The target was a VapC family toxin from a type II toxin-antitoxin system of Sphingomonadales. The site was a largely helical surface on which exposed hydrophobic side chains lay among charged residues and short loops, and the binder was an 85-residue helical miniprotein. All structures were computed rather than measured, so every effect on binding should be read as a prediction.

Target sequence: MILDSNVLIALFQQAQPKMFDRLAEWQALRTIHINLVIFAEVAPSFPAATELEAALDRLNILLTALTREDAFRAGQAFAEYRRRGGERTAILPDFLIGAQAEIRGWPLVTRDRKGFQSYFPGLQIIDPTED

Starting binder sequence: SNKIMKSKILFQLSMLLVFVEKLIKKVTNEEVIKIFKELLFEIEKAMDIVQGDDPDFNPEELEELVRELMDKLEEYMKEFKKERR

Backbone model:
């Protein structure tokens, strides 16, 4: 499974016992992945890369490379977003996350179900705030 | 199975550890720092038990310990928040 940046940021900034329990249950059955996009978005929460890397290692969260296939799929999703009248230029990072998750068959843990499902219909979404 | 339970417990303890370590860096009150350092010690001790080959390993006891550590954290956070009022 892969965590959206906002989920990982919330994990590092707030004590939320129910979210800890939910993530622990999922982690017991699945490997948790992030990519360099997520790493970059979380980086402001840490004073140094080595501290972020140490936190990921303690949690057994794997930094998994984005591939050219992921990037191409994300570009196609972005083109469709633009074709539907989408104007946000900063949405491409989200499409990279969604593309990797779709291609790997990974559930994506995010609060933005609608934003991802519209462009990645085969993607399984898990909202950590829903039961 | 015990392997799945160890993985879950270790993940919960690891999340607690990361969270408390980050909190300590934001706190300037020495009494609060001491409380959080005591909590870190308890978390690390529990992690050693989970990762060790302790023949007395009991997943139910460790789950209860995790709940106790989470409850202590919530209590300490309530005291910390009261100081902000």
């Amino acid at each position: 499974m892969i965590l959206d940046s906002n989920v990982l940021i919330a994990l590092f900034q707030q004590a939320q016992p129910k979210m800890f329990d939910r993530l622990a249950e999922w982690q017991a059955l699945r490997t948790i992945h992030i990519n360099l996009v997520i790493f970059a978005e979380v980086a402001p929460s840490f004073p140094a890369a080595t501290e972020l890397e140490a936190a990921l290692d303690r949690l057994n969260i794997l930094l998994t490379a984005l591939t050219r296939e992921d990037a191409f799929r994300a570009g196609q999703a972005f083109a469709e977003y633009r074709r539907r009248g989408g104007e946000r230029t900063a949405i491409l990072p989200d499409f990279l996350i969604g593309a990797q998750a779709e291609i790997r068959g990974w559930p994506l843990v995010t609060r933005d179900r609608k934003g991802f499902q519209s462009y990645f219909p085969g993607l399984q979404i898990i909202d950590p705030t829903e039961d | 199975s015990n392997k799945i339970m160890k993985s879950k417990i270790l993940f919960q303890l690891s999340m607690l550890l990361v969270f408390v370590e980050k909190l300590i860096k934001k706190v300037t009150n020495e009494e609060v720092i001491k409380i959080f350092k005591e909590l870190l010690f308890e978390i690390e001790k529990a992690m050693d038990i989970v990762q060790g080959d302790d023949p007395d390993f009991n997943p139910e006891e460790l789950e209860e310990l995790v709940r106790e550590l989470m409850d202590k954290l919530e209590e300490y956070m309530k005291e910390f928040k009261k100081e902000r009022r």

The starting design, which served as the first lead, laid its first helix across the target's F12, F20, L23 and L59, while its third helix reached the target's A15 and P17. Each variant was built on the current lead and compared with it, and mutations always refer to the binder.

The first variant, L17R, replaced a first-helix leucine that rested against the target's R58. With this mutation, the binder was predicted to hold the target less firmly, and it was set aside. No reliable bound arrangement emerged, possibly because the new arginine placed one positive charge beside another.

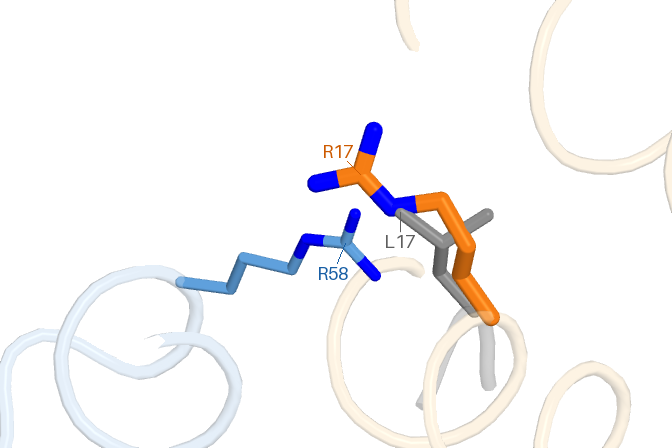
L17R is shown beside the target's R58, with the old side chain in gray, the new one in orange and the target in blue. Only one of the repeated predictions is pictured each time, with dashes for its possible hydrogen bonds; some don't hold up in repeat predictions, and the text doesn't count them.

F11Y/E21R changed two first-helix residues: F11, which lay against the target's L23, A24, Q27, I32 and L59, and E21, which formed a salt bridge with its R58. The model indicated a weaker interface, and the lead was retained. The complex could not be modelled with confidence. A hydroxyl in a mostly hydrophobic patch and a charge reversal facing the target's R58 were both plausible, but inseparable, causes.

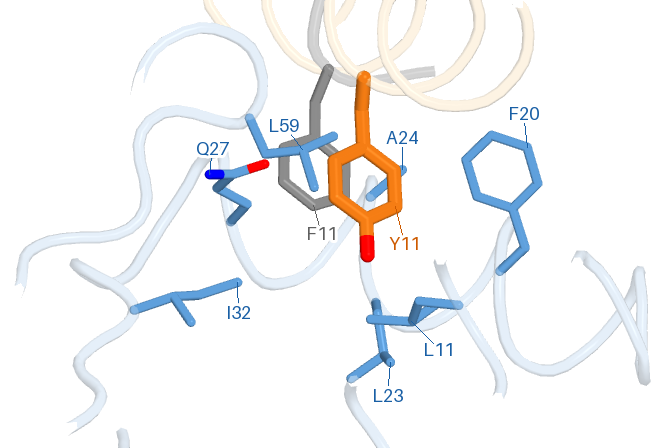
F11Y is shown among the target's L23, A24, Q27, I32 and L59.

M15E/M70V altered the methionine lying among the target's L11, F20, L23 and L59, and a third-helix methionine touching its P17 and F20. In the current lead, the pair appeared unfavorable to predicted binding and was dropped. The binder's placement was again uncertain. Burying a carboxylate among hydrophobic residues was probably costly, although the shorter valine may have contributed.

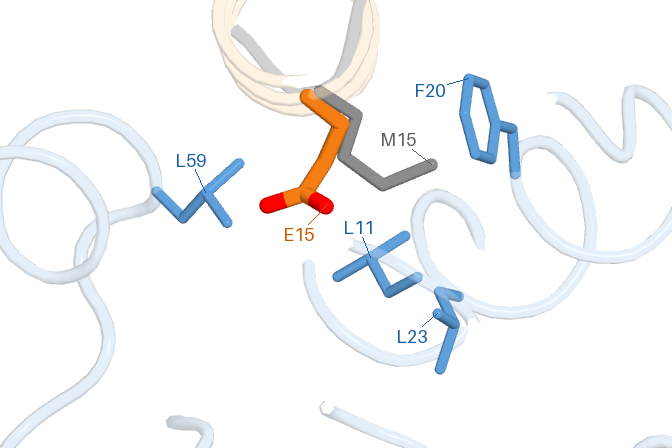
M15E is overlaid on the earlier design's pose, with the target's L11, F20, L23 and L59.

F19Q removed a first-helix ring that ran along the target's F12, Q13, Q14 and A15. The computed outcome was positive for binding, and this variant became the lead. The glutamine formed a hydrogen bond to the backbone of the target's L11 and touched its Q14. Where a helix gives way to a loop, backbone groups are often left without partners, which may explain why an amide suited this spot.

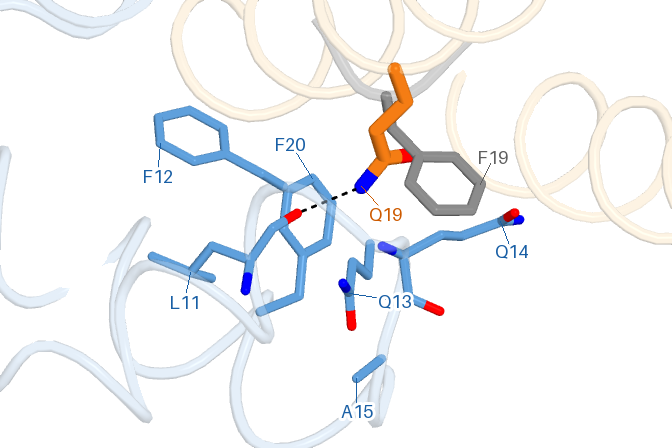
F19Q is shown with the target's L11, F12, Q13, Q14 and A15.

K22E reversed the charge of a first-helix lysine that contacted the target's F12 and F46 and hydrogen-bonded to the backbone of its S45. The binder was expected to hold the target less firmly, so the mutation was not kept. Of those partners, the glutamate retained only F46. It could not donate the hydrogen bond, and its charge probably made it a poor neighbor for aromatic rings.

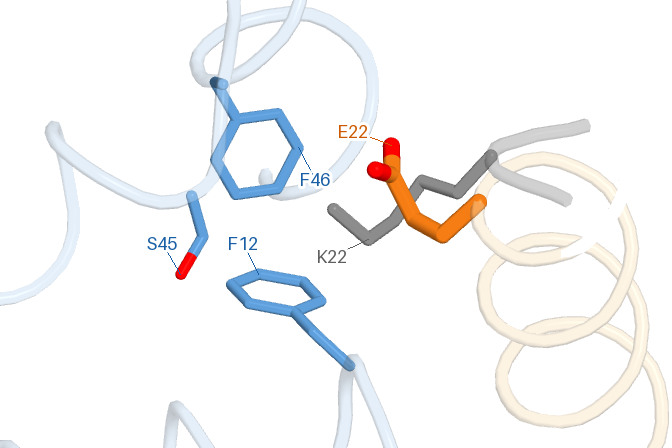
K22E is shown with the target's F12, S45 and F46.

V18I/K22L changed the same lysine together with V18, which sat a turn away against the target's F12, A55 and R58. According to the model, the interface was strengthened, and both mutations were carried forward. The isoleucine contacted the target's F12, F46, A55 and L59, and the leucine its F46. Better hydrophobic filling apparently outweighed the loss of the lysine's hydrogen bond and of the salt bridge from binder E21 to target R58, although neither mutation could be credited alone.

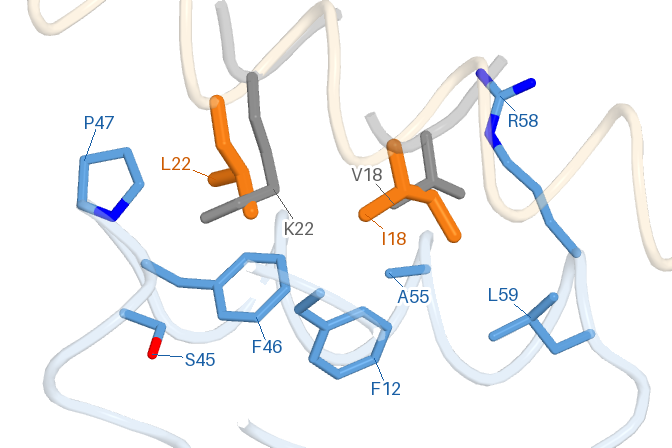
V18I/K22L is shown with the target's F12, F46, A55, R58 and L59.

I4A/L22A shortened I4, which only grazed the target's A28 and L29, and the leucine resting on its F46. The pair seemed strongly unfavorable to predicted binding and was rejected. Binder A4 still brushed the target's A28, but binder A22 made no lasting contact, and binder I18 also lost the target's F46. Uncovering that ring was the likelier cause, given how little the isoleucine at position 4 had touched.

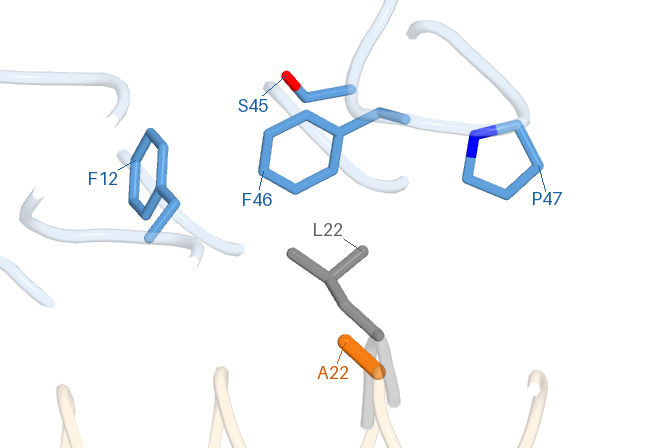
L22A is shown with the target's F12, S45, F46 and P47.

K8M/M15L replaced a first-helix lysine that touched the target's A24 and formed a salt bridge with its E25, along with the methionine then contacting its L11, F12, F20 and L59. The computed result was positive for binding, making this the new lead. Binder M8 stayed against the target's A24 and E25 without the salt bridge, and binder L15 kept its L11, F20 and L59. The contacts did not explain the gain, though leucine's lower flexibility may have helped.

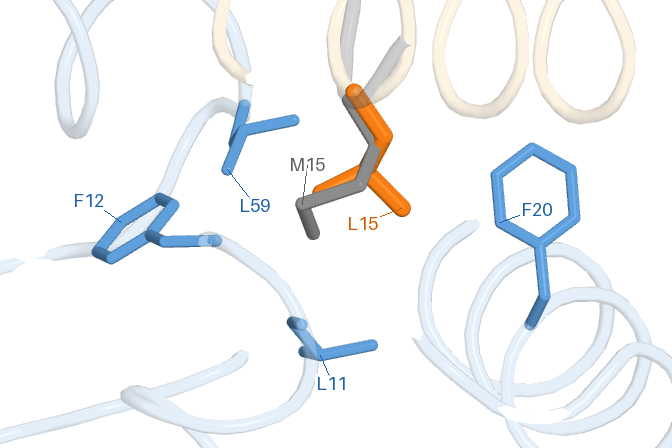
M15L is shown among the target's L11, F12, F20 and L59.

F11M/Q19V exchanged the ring beside the target's L23, A24, Q27, I32 and L59, and the glutamine bonded to the backbone of its L11. The binder was predicted to hold the target far less firmly, and the lead stood. The methionine lost the target's L23 and I32, the valine touched only its F12, and binder S7 no longer bonded to its Q27. Valine's inability to make the side-chain hydrogen bond was a likely cause, though it was not tested alone.

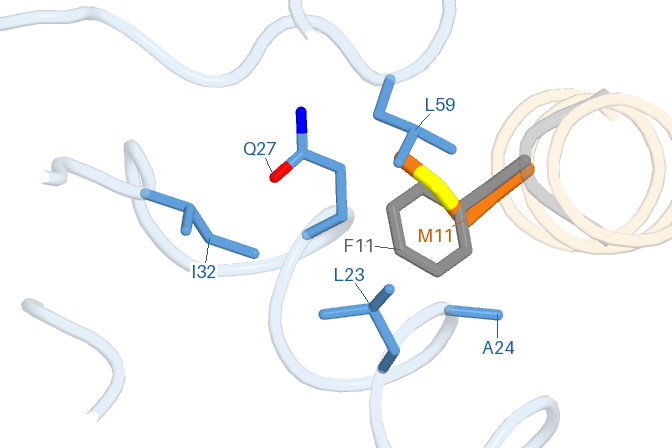
F11M is shown with the target's L23, A24, Q27, I32 and L59.

L15I/L22V put beta-branched residues in place of the leucines contacting the target's L11, F20 and L59 (position 15) and its F46 (position 22). The modelled interface weakened, and neither mutation was kept. The isoleucine preserved its partners, whereas the valine only skimmed the target's S45 and F46. Insufficient reach may have been responsible, as may the lower helix propensity of both residues.

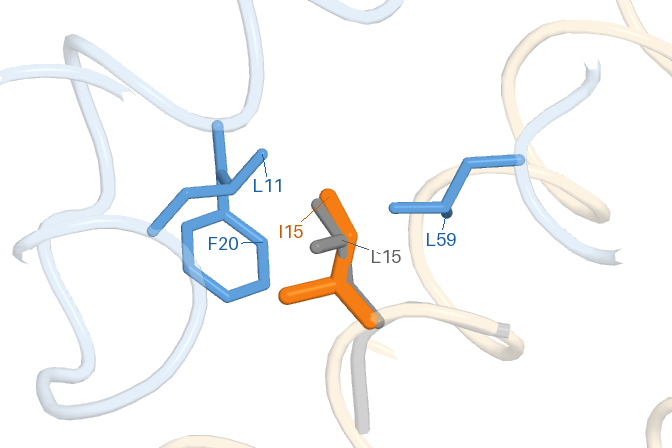
L15I is shown with the target's L11, F20 and L59.

E74D shortened a third-helix glutamate that had no persistent target contact in the current lead. It appeared inconsequential for predicted binding and was not adopted. The aspartate gained a hydrogen bond to the target's Q14, but such a peripheral bond probably offered little advantage over bonding to water.

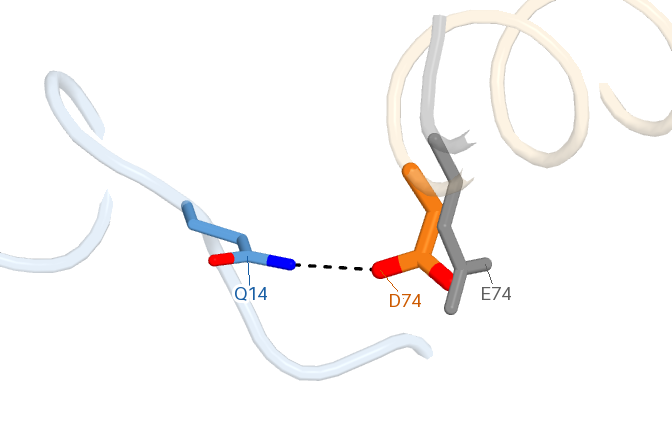
E74D is shown beside the target's Q14.

L15A/I18Q changed the leucine among the target's L11, F20 and L59, and the isoleucine among its F12, F46, A55 and L59. The computed outcome was strongly negative for binding, and the variant was discarded. No dependable complex was obtained, presumably because shrinking one central hydrophobic residue and making the other polar removed much of the interface core.

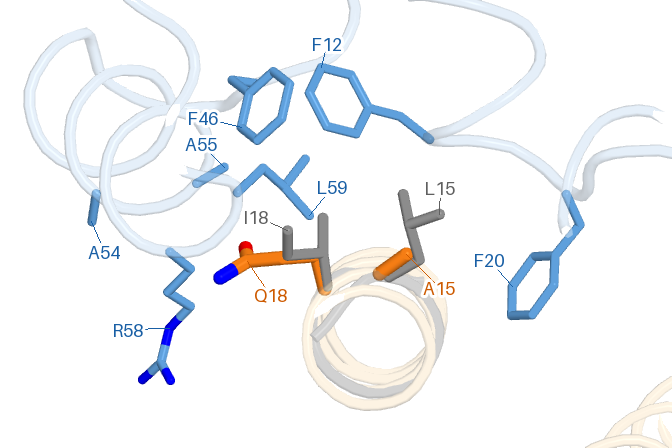
L15A/I18Q is overlaid on the earlier design's pose, with the target's F12, F20, F46, A55 and L59.

L22Y introduced an aromatic residue where leucine met the target's F46. With it, the binder was expected to hold the target much less firmly, and the leucine stayed. The model found no convincing placement, suggesting that the space beside the target's F46 could not accommodate a bulky, rigid ring with a polar tip.

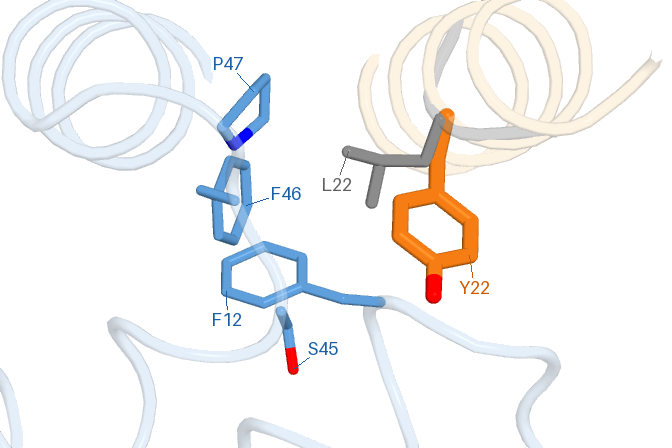
L22Y is overlaid on the earlier design's pose, with the target's F12, S45, F46 and P47.

Q12K replaced a first-helix glutamine that touched the target's F20 and A24 and hydrogen-bonded to its D21. The model pointed to a stronger interface, and the variant took the lead. The lysine kept both contacts and formed a salt bridge with the target's D21, while binder Q19 gained a bond to the backbone of its Q14. Lysine probably suited the position because its aliphatic stem could cover the hydrophobic residues while its charge met the acid.

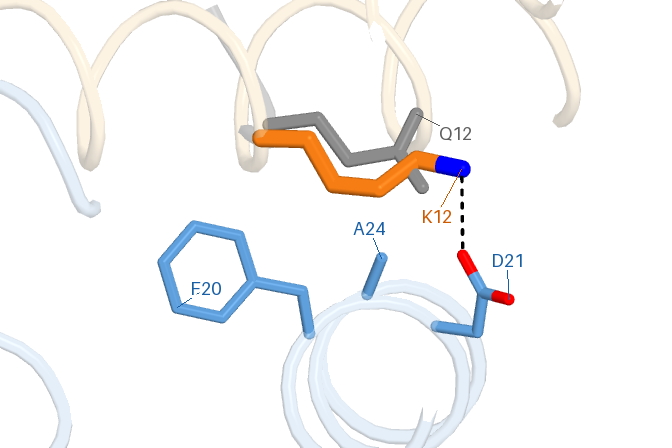
Q12K is shown with the target's F20, D21 and A24.

F11T/S14N/M70I changed the ring against the target's L23, A24, Q27, I32 and L59, a serine grazing its R58 and L59, and the third-helix methionine on its A15, P17 and F20. The combination seemed favorable to predicted binding and became the lead. The threonine kept only the target's L23 and A24, the asparagine lay against its R58, and the isoleucine retained the methionine's partners. Binder L15 now reached the target's L23, and binder I18 its R58 rather than F46. The helix may have settled differently, but no single mutation could be credited.

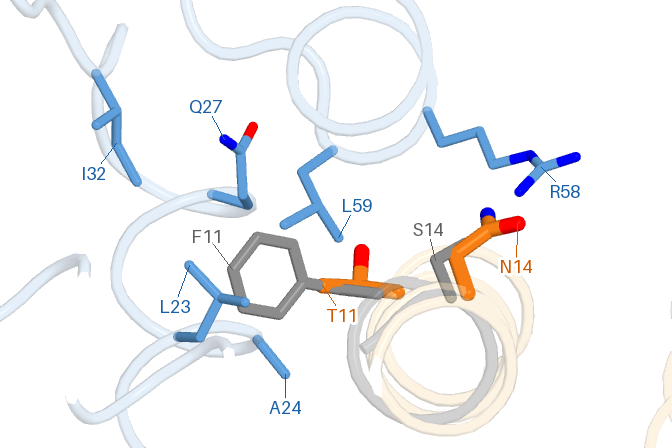
F11T/S14N is shown with the target's L23, A24, Q27, R58 and L59.

T11F/L16M restored the ring in place of the threonine on the target's L23 and A24, and replaced a first-helix leucine touching its F20. The computed effect on binding was negative, so the lead was unchanged. The phenylalanine regained the target's Q27 and L59 and the methionine kept its F20, but binder L15 lost the target's L23 and binder K12 fitted less closely against its D21. The ring may have displaced its neighbors, although the methionine could also have been responsible.

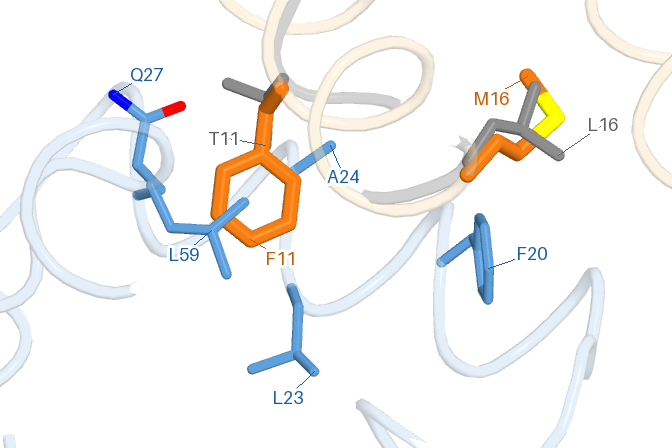
T11F/L16M is shown with the target's F20, L23, A24, Q27 and L59.

The best design overall carried K8M/F11T/Q12K/S14N/M15L/V18I/F19Q/K22L/M70I. Its predicted binding was far better than that of the starting design, and its interface was modelled with confidence.

Final binder sequence: SNKIMKSMILTKLNLLLIQVELLIKKVTNEEVIKIFKELLFEIEKAMDIVQGDDPDFNPEELEELVRELIDKLEEYMKEFKKERR

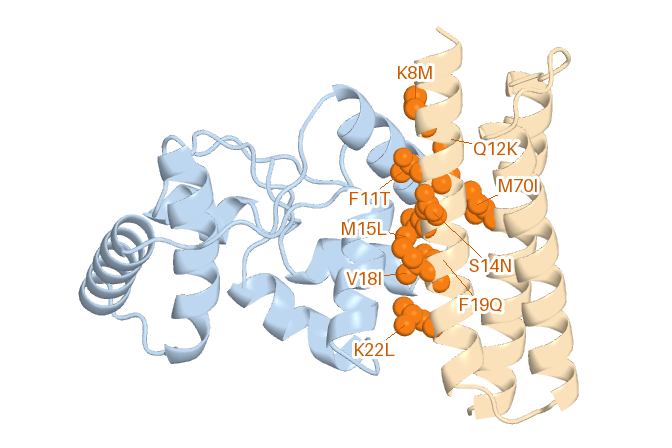
The final complex is shown with the target in pale blue, the binder in pale orange and the side chains that differ from the start as orange spheres.

Taken together, the predictions favored a helix presenting medium-sized aliphatic side chains to the target's hydrophobic surface: leucine at binder position 15 against the target's L11, F20, L23 and L59, isoleucine at 18 against its F12 and A55, and leucine at 22 against its F46. Around this core, they favored an amide at binder position 19 to bond with the target's backbone, and a lysine at 12 to pair with its D21. Binder K25 also paired with the target's E51, though it was never varied. Binder position 11 did not require a ring, and a hydrophobic residue at 70 let the third helix cover the target's A15, P17 and F20. The predictions disfavored variants that placed arginine near the target's R58, made binder positions 15 or 18 charged or polar, put valine at 19, or gave position 22 a short, acidic or bulky aromatic side chain.